# Mutating a nanobody against a bacterial acetyltransferase

The target is bacterial [ribosomal protein bS18]-alanine N-acetyltransferase.

Target sequence: MVDLGPDHLPRLMEIERRSFASPWREGDFLYWFGFTGALCLGWAEADGLVAYALGYRRDQSFHLTSLAVVPERRRQGVAWTLLQRVLRWAADQGATRCTLEVRATNGAALRLYARAGFRQMERRAGYYEDPPDDGVIMEIEIL

Starting nanobody, numbered sequentially along the chain: QVQLQESGGGLVQAGGSLRLSCAASGNISGFDPAGWYRQAPGKEREFVAAINEEGNTVYADSVKGRFTISRDNAKNTVYLQMNSLKPEDTAVYYCASGPIEYWGQGTQVTVSS

This is the structural model for those sequences.
Amino acid sequence: MVDLGPDHLPRLMEIERRSFASPWREGDFLYWFGFTGALCLGWAEADGLVAYALGYRRDQSFHLTSLAVVPERRRQGVAWTLLQRVLRWAADQGATRCTLEVRATNGAALRLYARAGFRQMERRAGYYEDPPDDGVIMEIEIL
Amino acid sequence: QVQLQESGGGLVQAGGSLRLSCAASGNISGFDPAGWYRQAPGKEREFVAAINEEGNTVYADSVKGRFTISRDNAKNTVYLQMNSLKPEDTAVYYCASGPIEYWGQGTQVTVSS
């Protein structure tokens, strides 16, 4: 596990483009790196970064903004391991909850978060655009 | 709901200076980080600078050494000091706040040669 910074931008943008319909641009990552309460955590292997997580703490809550794994490493426990490290980091920063939003049609992510103990708190119709989708708001308590 | 109001834009000669301000009001719990983006006609919006509550800063390469971002947390205000302005700095400058959730209305900066 490595802390992400500007030197990781080319690989971050590559994973971002392969993972999301509306990927972040370089400037969005630069803005994020300036955020004191932000988590920028990567999973690096010998050939480079294969996964990352972004999130931030606000008050007593941690919001997981993104969790991405390159396609060739999916279903190998990478996302699970990274999520556990995210939750540990949030607890170490004093957060008592973790929240996220996920597309209602993203069954793999919904199952991952449910397995980790996240509960659905709300479903918002039409929350996502391109393509349209509902958003599921999920939360876990951190001890 | 946080509201962001930019000010300080205008017309300036190349080599000149301007100082932009961004004042946050309303529900300001998300005014960290704070920063500036800009958009020139026909181009995509691009990152300029950001600053967090602790005063740590990040700049786009194109403005390093010429622009300085700062903040006054007591006033919930962020500033962008722009020195040695060039015609390519001409754009609408937008204040951004939080994890890219909130944007101001923008202020025009025009740099003439």

All structures and binding effects here are computed rather than measured, so they may be mistaken.

## CDR1 and CDR3

Q: What does Asp32→Val + Ile100→Trp do to the starting nanobody?

A: The predicted effect is positive, and this mutant becomes the best design so far. The starting nanobody cannot be placed reliably on the target. Now Trp100 in CDR3 lies against the target's Trp24, Asp28, Tyr31 and Trp32, a largely aromatic patch that should suit a broad ring. Val32 in CDR1 only grazes target Phe35, though this pair alone cannot assign the credit.

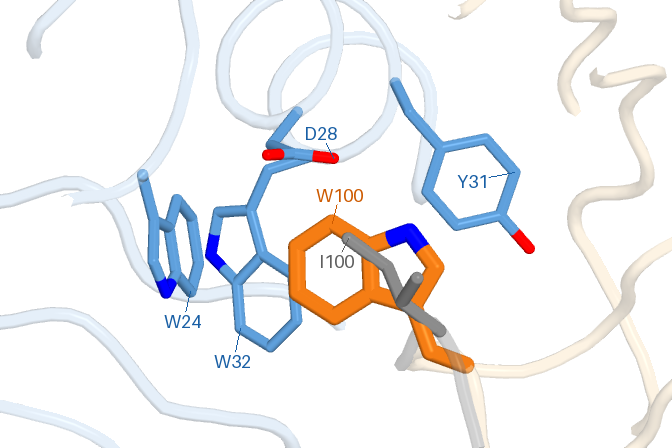
Ile100→Trp beside target Trp24, Asp28, Tyr31 and Trp32, with the old side chain gray, the new one orange and target residues blue. The close-ups each come from a single predicted structure, whose polar contacts are dashed; the text follows the consensus of the predictions, so the two can differ.

Q: How does Ser97→Thr + Gly98→Arg fare in CDR3?

A: It scores far below the best design so far. Ser97 had brushed target Tyr31, and the Gly98 backbone had hydrogen-bonded to it. The mutant has no dependable placement, perhaps because the added bulk crowds the loop.

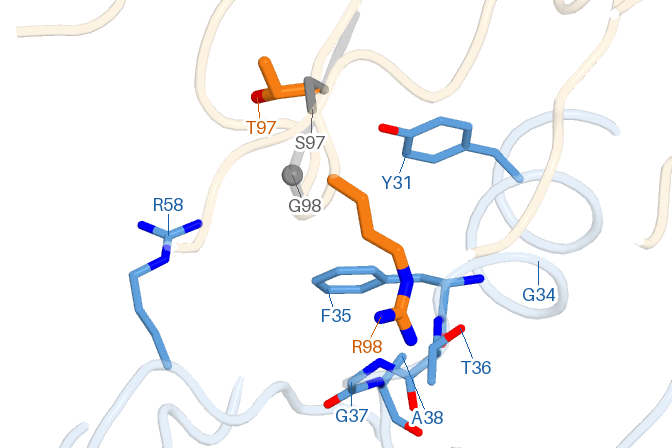
Ser97→Thr + Gly98→Arg laid onto the earlier pose, near target residues including Tyr31, Phe35 and Arg58.

Q: What about Tyr102→Pro, further along CDR3?

A: The predicted effect is strongly negative. Tyr102 has no consistent target contact, yet with proline the binding mode becomes uncertain. Proline restricts the backbone, so it may distort the loop carrying the binder's Trp100.

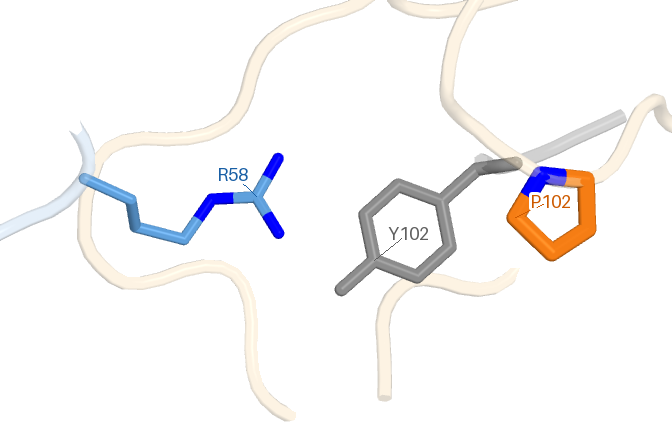
Tyr102→Pro laid onto the earlier pose, with target Arg58.

## Around target Tyr31 and Gly34

Q: What happens with Ile51→Leu in CDR2?

A: The mutant scores about level with the best design so far, and Ile51 stays. Both of these similar hydrophobic residues merely skim target Gly34.

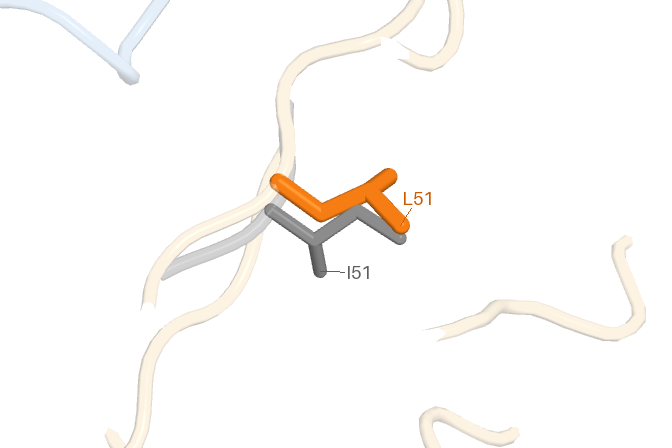
Ile51→Leu, with no target residue close enough to be drawn.

Q: What does Trp100→Asn do?

A: It scores far below the best design so far. Without the ring against target Trp24, Asp28, Tyr31 and Trp32, no convincing complex forms in the model. This single mutation supports Trp100's importance: a small polar amide probably cannot cover that patch.

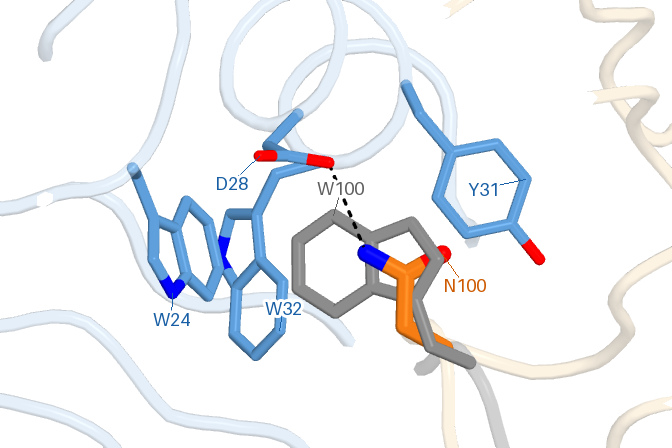
Trp100→Asn with target Trp24, Asp28, Tyr31 and Trp32.

Q: How does the nanobody respond to Gly35→Phe in CDR1?

A: The predicted effect is large and negative. Gly35 lightly touches target Tyr31, whereas the mutant finds no reliable position. There is probably too little room for a ring.

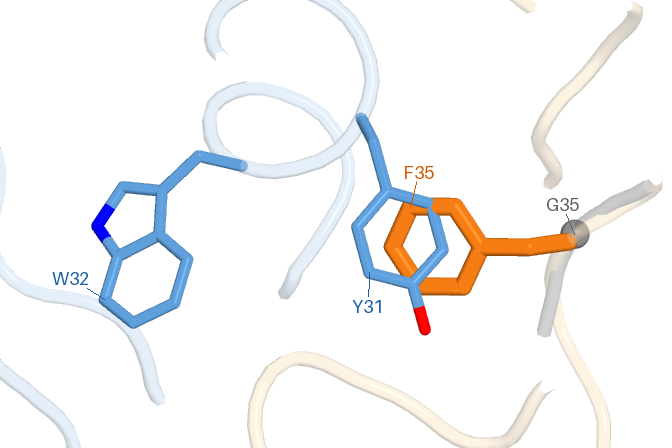
Gly35→Phe laid onto the earlier pose, beside target Tyr31 and Trp32.

Q: And Gly98→Asp?

A: This mutant falls far below the best design so far. Glycine's backbone bonds to target Tyr31, but aspartate leaves the whole placement in doubt. The loop may need glycine's small size or backbone freedom.

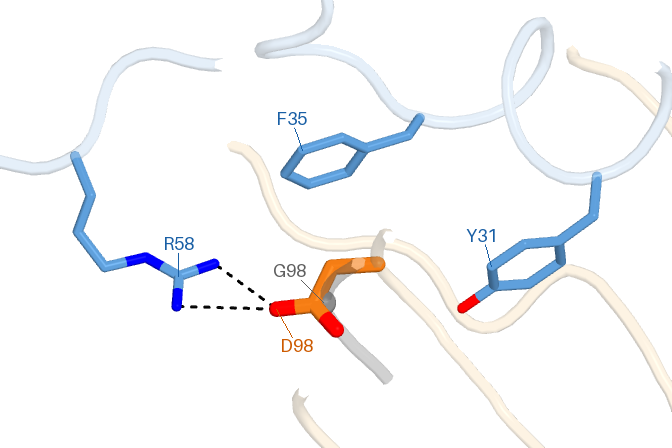
Gly98→Asp with target Tyr31, Phe35 and Arg58.

## From target Leu30 to Thr36

Q: What comes of Val58→Tyr in CDR2?

A: It scores far above the best design so far and is carried forward. Valine reached only target Leu30, while tyrosine spans Pro6, Leu30, Phe33 and Gly34, a nonpolar surface that its ring plausibly covers better. Elsewhere, binder Phe31 gains contact with target Phe35 and Tyr56, and binder Ala34 with target Tyr31.

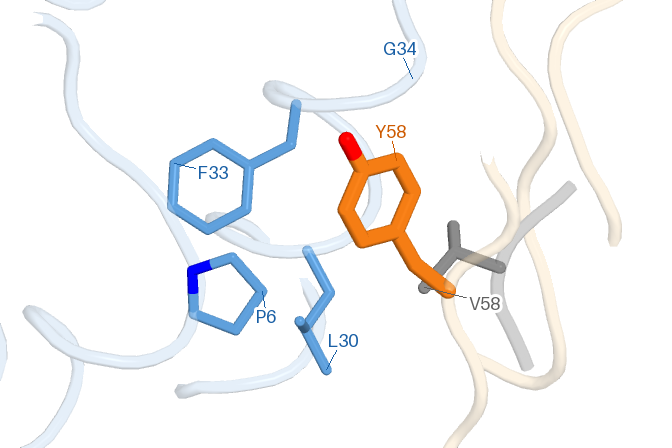
Val58→Tyr with target Pro6, Leu30, Phe33 and Gly34.

Q: How does Ala50→Leu + Ala96→Gly compare?

A: Its predicted effect is strongly negative. Both alanines rest against target Tyr31, and the mutant has no trustworthy fit. Leucine may crowd that ring, or glycine may remove its support, but the two effects cannot be separated.

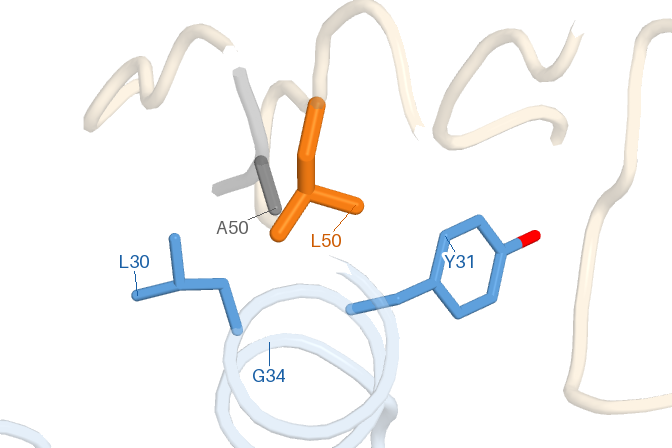
Ala50→Leu with target Leu30, Tyr31 and Gly34.

Q: What if Val32→Asp restores the starting residue?

A: The predicted effect is roughly neutral, so Val32 remains. Valine now just grazes target Thr36, whereas aspartate contacts Phe35 and Thr36 and hydrogen-bonds to the backbone of Thr36 and Gly37. Binder Pro33 gains packing against target Tyr31, Gly34 and Phe35, while binder Phe31 leaves target Phe35, Tyr56 and Arg58. These shifts may cancel, and the tie points to Trp100 as the source of the original gain.

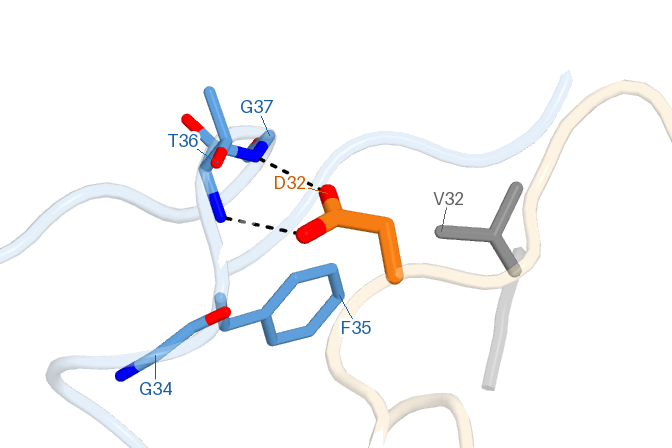
Val32→Asp with target Gly34, Phe35, Thr36 and Gly37.

## Around target Phe35 and Tyr56

Q: What is the effect of Pro99→Asp in CDR3?

A: The mutant scores far below the best design so far. Proline nestles against target Trp32, Phe35 and Tyr56. Aspartate adds a hydrogen bond to Tyr56, but both it and binder Phe31 lose target Phe35. The bond probably cannot repay the cost of putting a charge among aromatic rings.

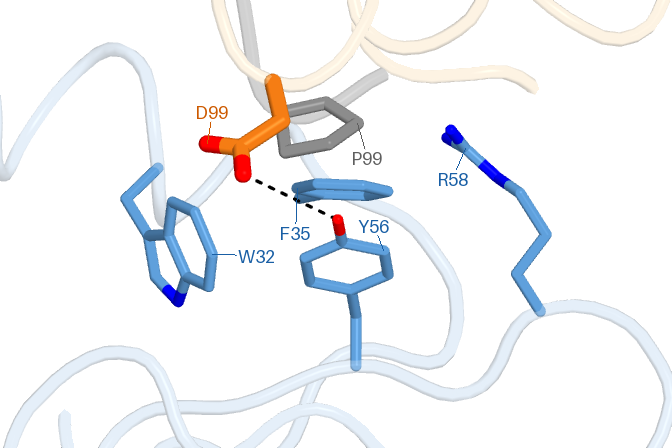
Pro99→Asp with target Trp32, Phe35, Tyr56 and Arg58.

Q: Where does Tyr58→Asn + Pro99→Phe land?

A: Far below the best design so far. Asn58 hydrogen-bonds to the target's Leu30 backbone but gives up Pro6, Phe33 and Gly34. Phe99 keeps proline's partners and adds target Ala38. Binder Asn52 gains a bond to the target's Gly34 backbone, and binder Phe31 loses target Tyr56. Removing the tyrosine ring is a plausible cause, though neither mutation is isolated.

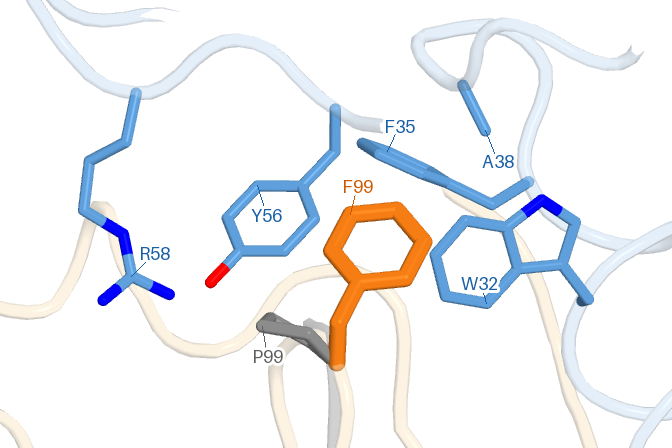
Pro99→Phe with target Trp32, Phe35, Ala38, Tyr56 and Arg58.

Q: What does Gly98→Ile change?

A: The predicted effect is strongly negative. The backbone bond to target Tyr31 survives, and isoleucine adds contact with target Phe35 and Tyr56, while binder Phe31 loses Tyr56. The new side chain may disturb how the loops fit together.

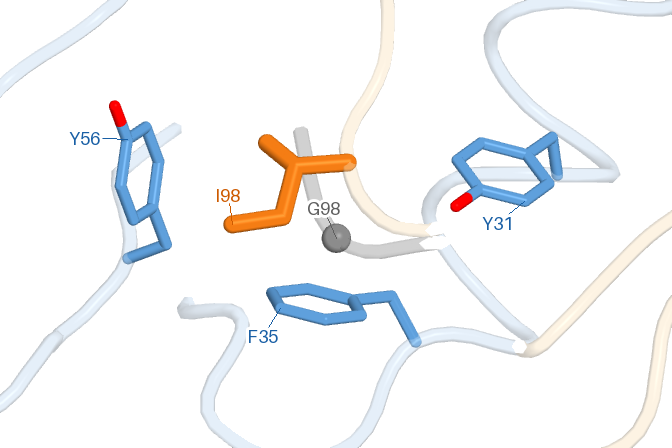
Gly98→Ile with target Tyr31, Phe35 and Tyr56.

## CDR2 and CDR3

Q: How does Asn52→Ile fare in CDR2?

A: It scores far below the best design so far. Either residue sits against target Gly34, so the local contact does not explain the drop. Binder Glu101 gains packing with target Arg58, but binder Phe31, Ala34 and Phe47 lose target Tyr56, Tyr31 and Leu30 respectively, suggesting a wider shift.

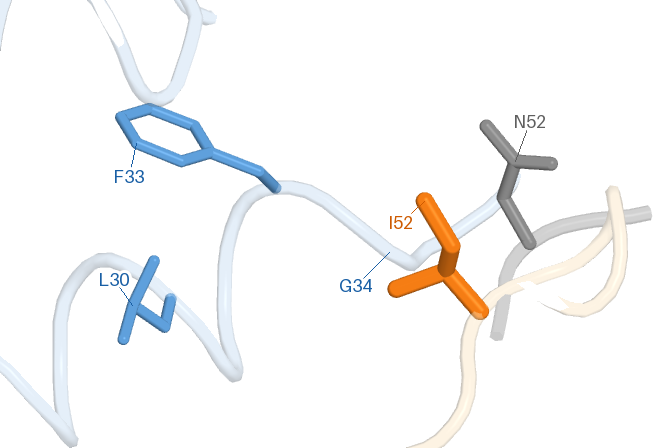
Asn52→Ile with target Leu30, Phe33 and Gly34.

Q: What about Gly98→Phe?

A: The predicted effect is large and negative. Phenylalanine keeps the backbone bond to target Tyr31, adds one to Arg58, and meets Trp32, Phe35, Ala38 and Tyr56. Binder Glu44 and Glu54 also gain contacts, but binder Phe31 loses target Phe35 and Tyr56, and binder Glu53 loses target Thr36. Extra contact apparently cannot replace glycine's fit.

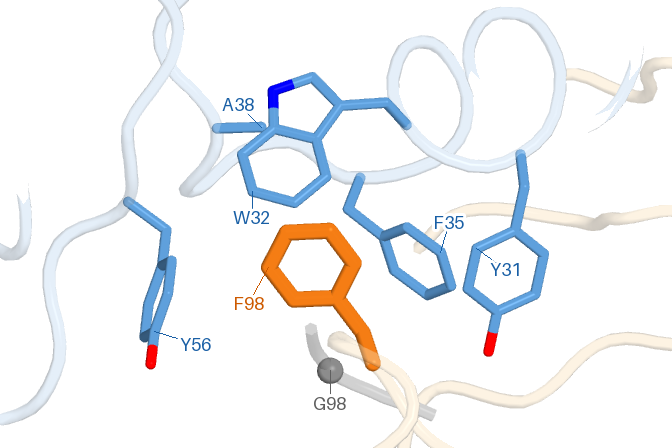
Gly98→Phe with target Tyr31, Trp32, Phe35, Ala38 and Tyr56.

Q: What follows from Glu53→Leu in CDR2?

A: The mutant scores above the best design so far and replaces it. Like glutamate, leucine leans on target Thr36, and its backbone now hydrogen-bonds to that residue too. An uncharged side chain may settle more easily there, bringing the backbone within reach.

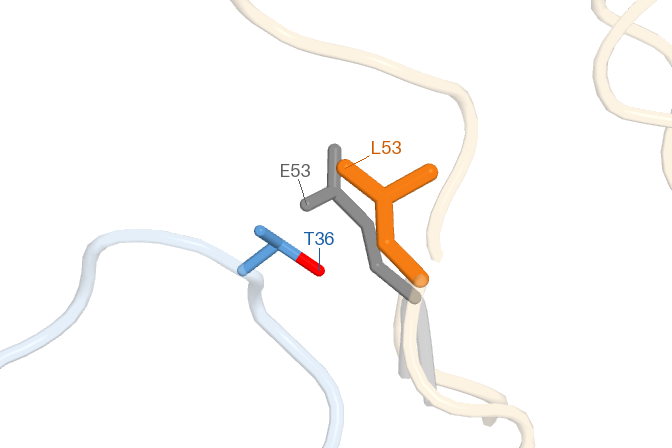
Glu53→Leu with target Thr36.

Q: With Leu53 in the binder, what does Gly98→Phe do?

A: It again scores far below the best design so far. The backbone bond persists and the ring contacts target Tyr31, Trp32, Phe35, Ala38 and Tyr56. This time binder Tyr58 loses target Leu30 and binder Pro99 loses target Phe35, so bulk here seems to unsettle other contacts.

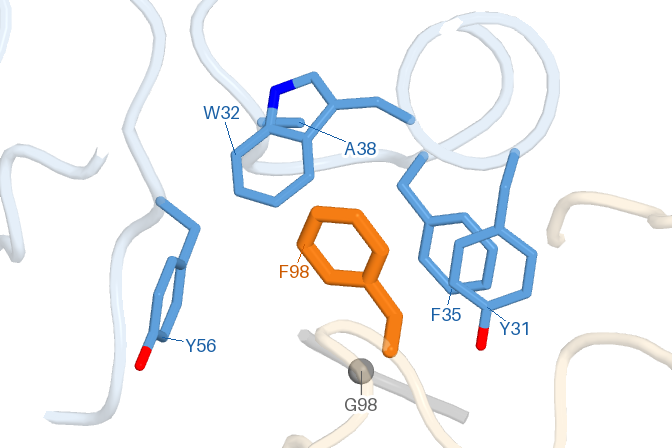
Gly98→Phe among target Tyr31, Trp32, Phe35, Ala38 and Tyr56.

Q: How does Tyr58→Asn + Trp100→Phe turn out?

A: The predicted effect is negative. Phe100 touches the same target residues as tryptophan. Asn58 keeps only target Leu30, bonding to its backbone. Binder Ala34 gains target Phe35, but binder Leu53 loses its bond to target Thr36. Both mutations shrink a side chain, and either could contribute.

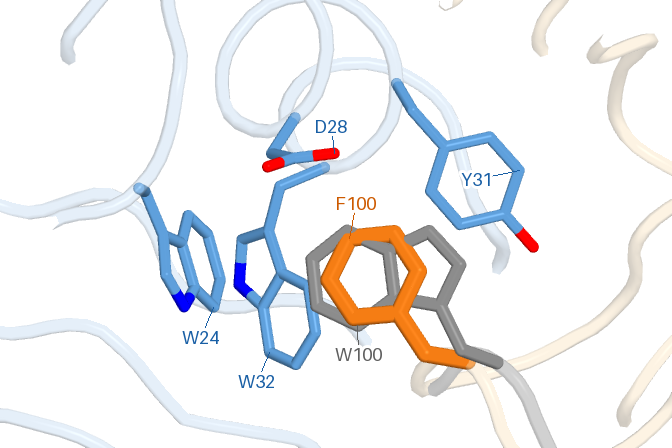
Trp100→Phe with target Trp24, Asp28, Tyr31 and Trp32.

## The whole interface

The best design overall carries Asp32→Val + Glu53→Leu + Val58→Tyr + Ile100→Trp. It scores far above the start, with a confidently predicted interface.

Final sequence: QVQLQESGGGLVQAGGSLRLSCAASGNISGFVPAGWYRQAPGKEREFVAAINLEGNTYYADSVKGRFTISRDNAKNTVYLQMNSLKPEDTAVYYCASGPWEYWGQGTQVTVSS

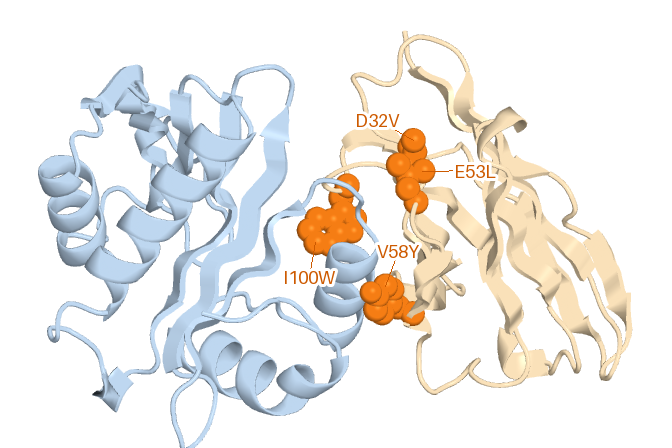
The final complex, with the target pale blue, the binder pale orange and side chains that differ from the start as orange spheres.

The predictions favor large aromatic side chains at two binder positions: Trp100 against target Trp24, Tyr31 and Trp32, and Tyr58 across target Pro6, Leu30, Phe33 and Gly34. They also prefer leucine to glutamate at binder position 53, beside target Thr36.

Around target Tyr31, they favor keeping the binder's small Gly35 and Gly98, and probably Ala50, Ala96 and Ser97, which change only in paired mutations. Binder Asn52, Pro99 and Tyr102 are worth keeping too, while positions 32 and 51 tolerate the alternatives tried. Modelled salt bridges join binder Glu44 to target Arg25 and binder Glu101 to target Arg58, though no mutant tests them.

The predictions disfavor a small polar residue at binder position 100, a negative charge at 99, proline at 102, a ring at 35 and every replacement tried at 98, even those that add contacts.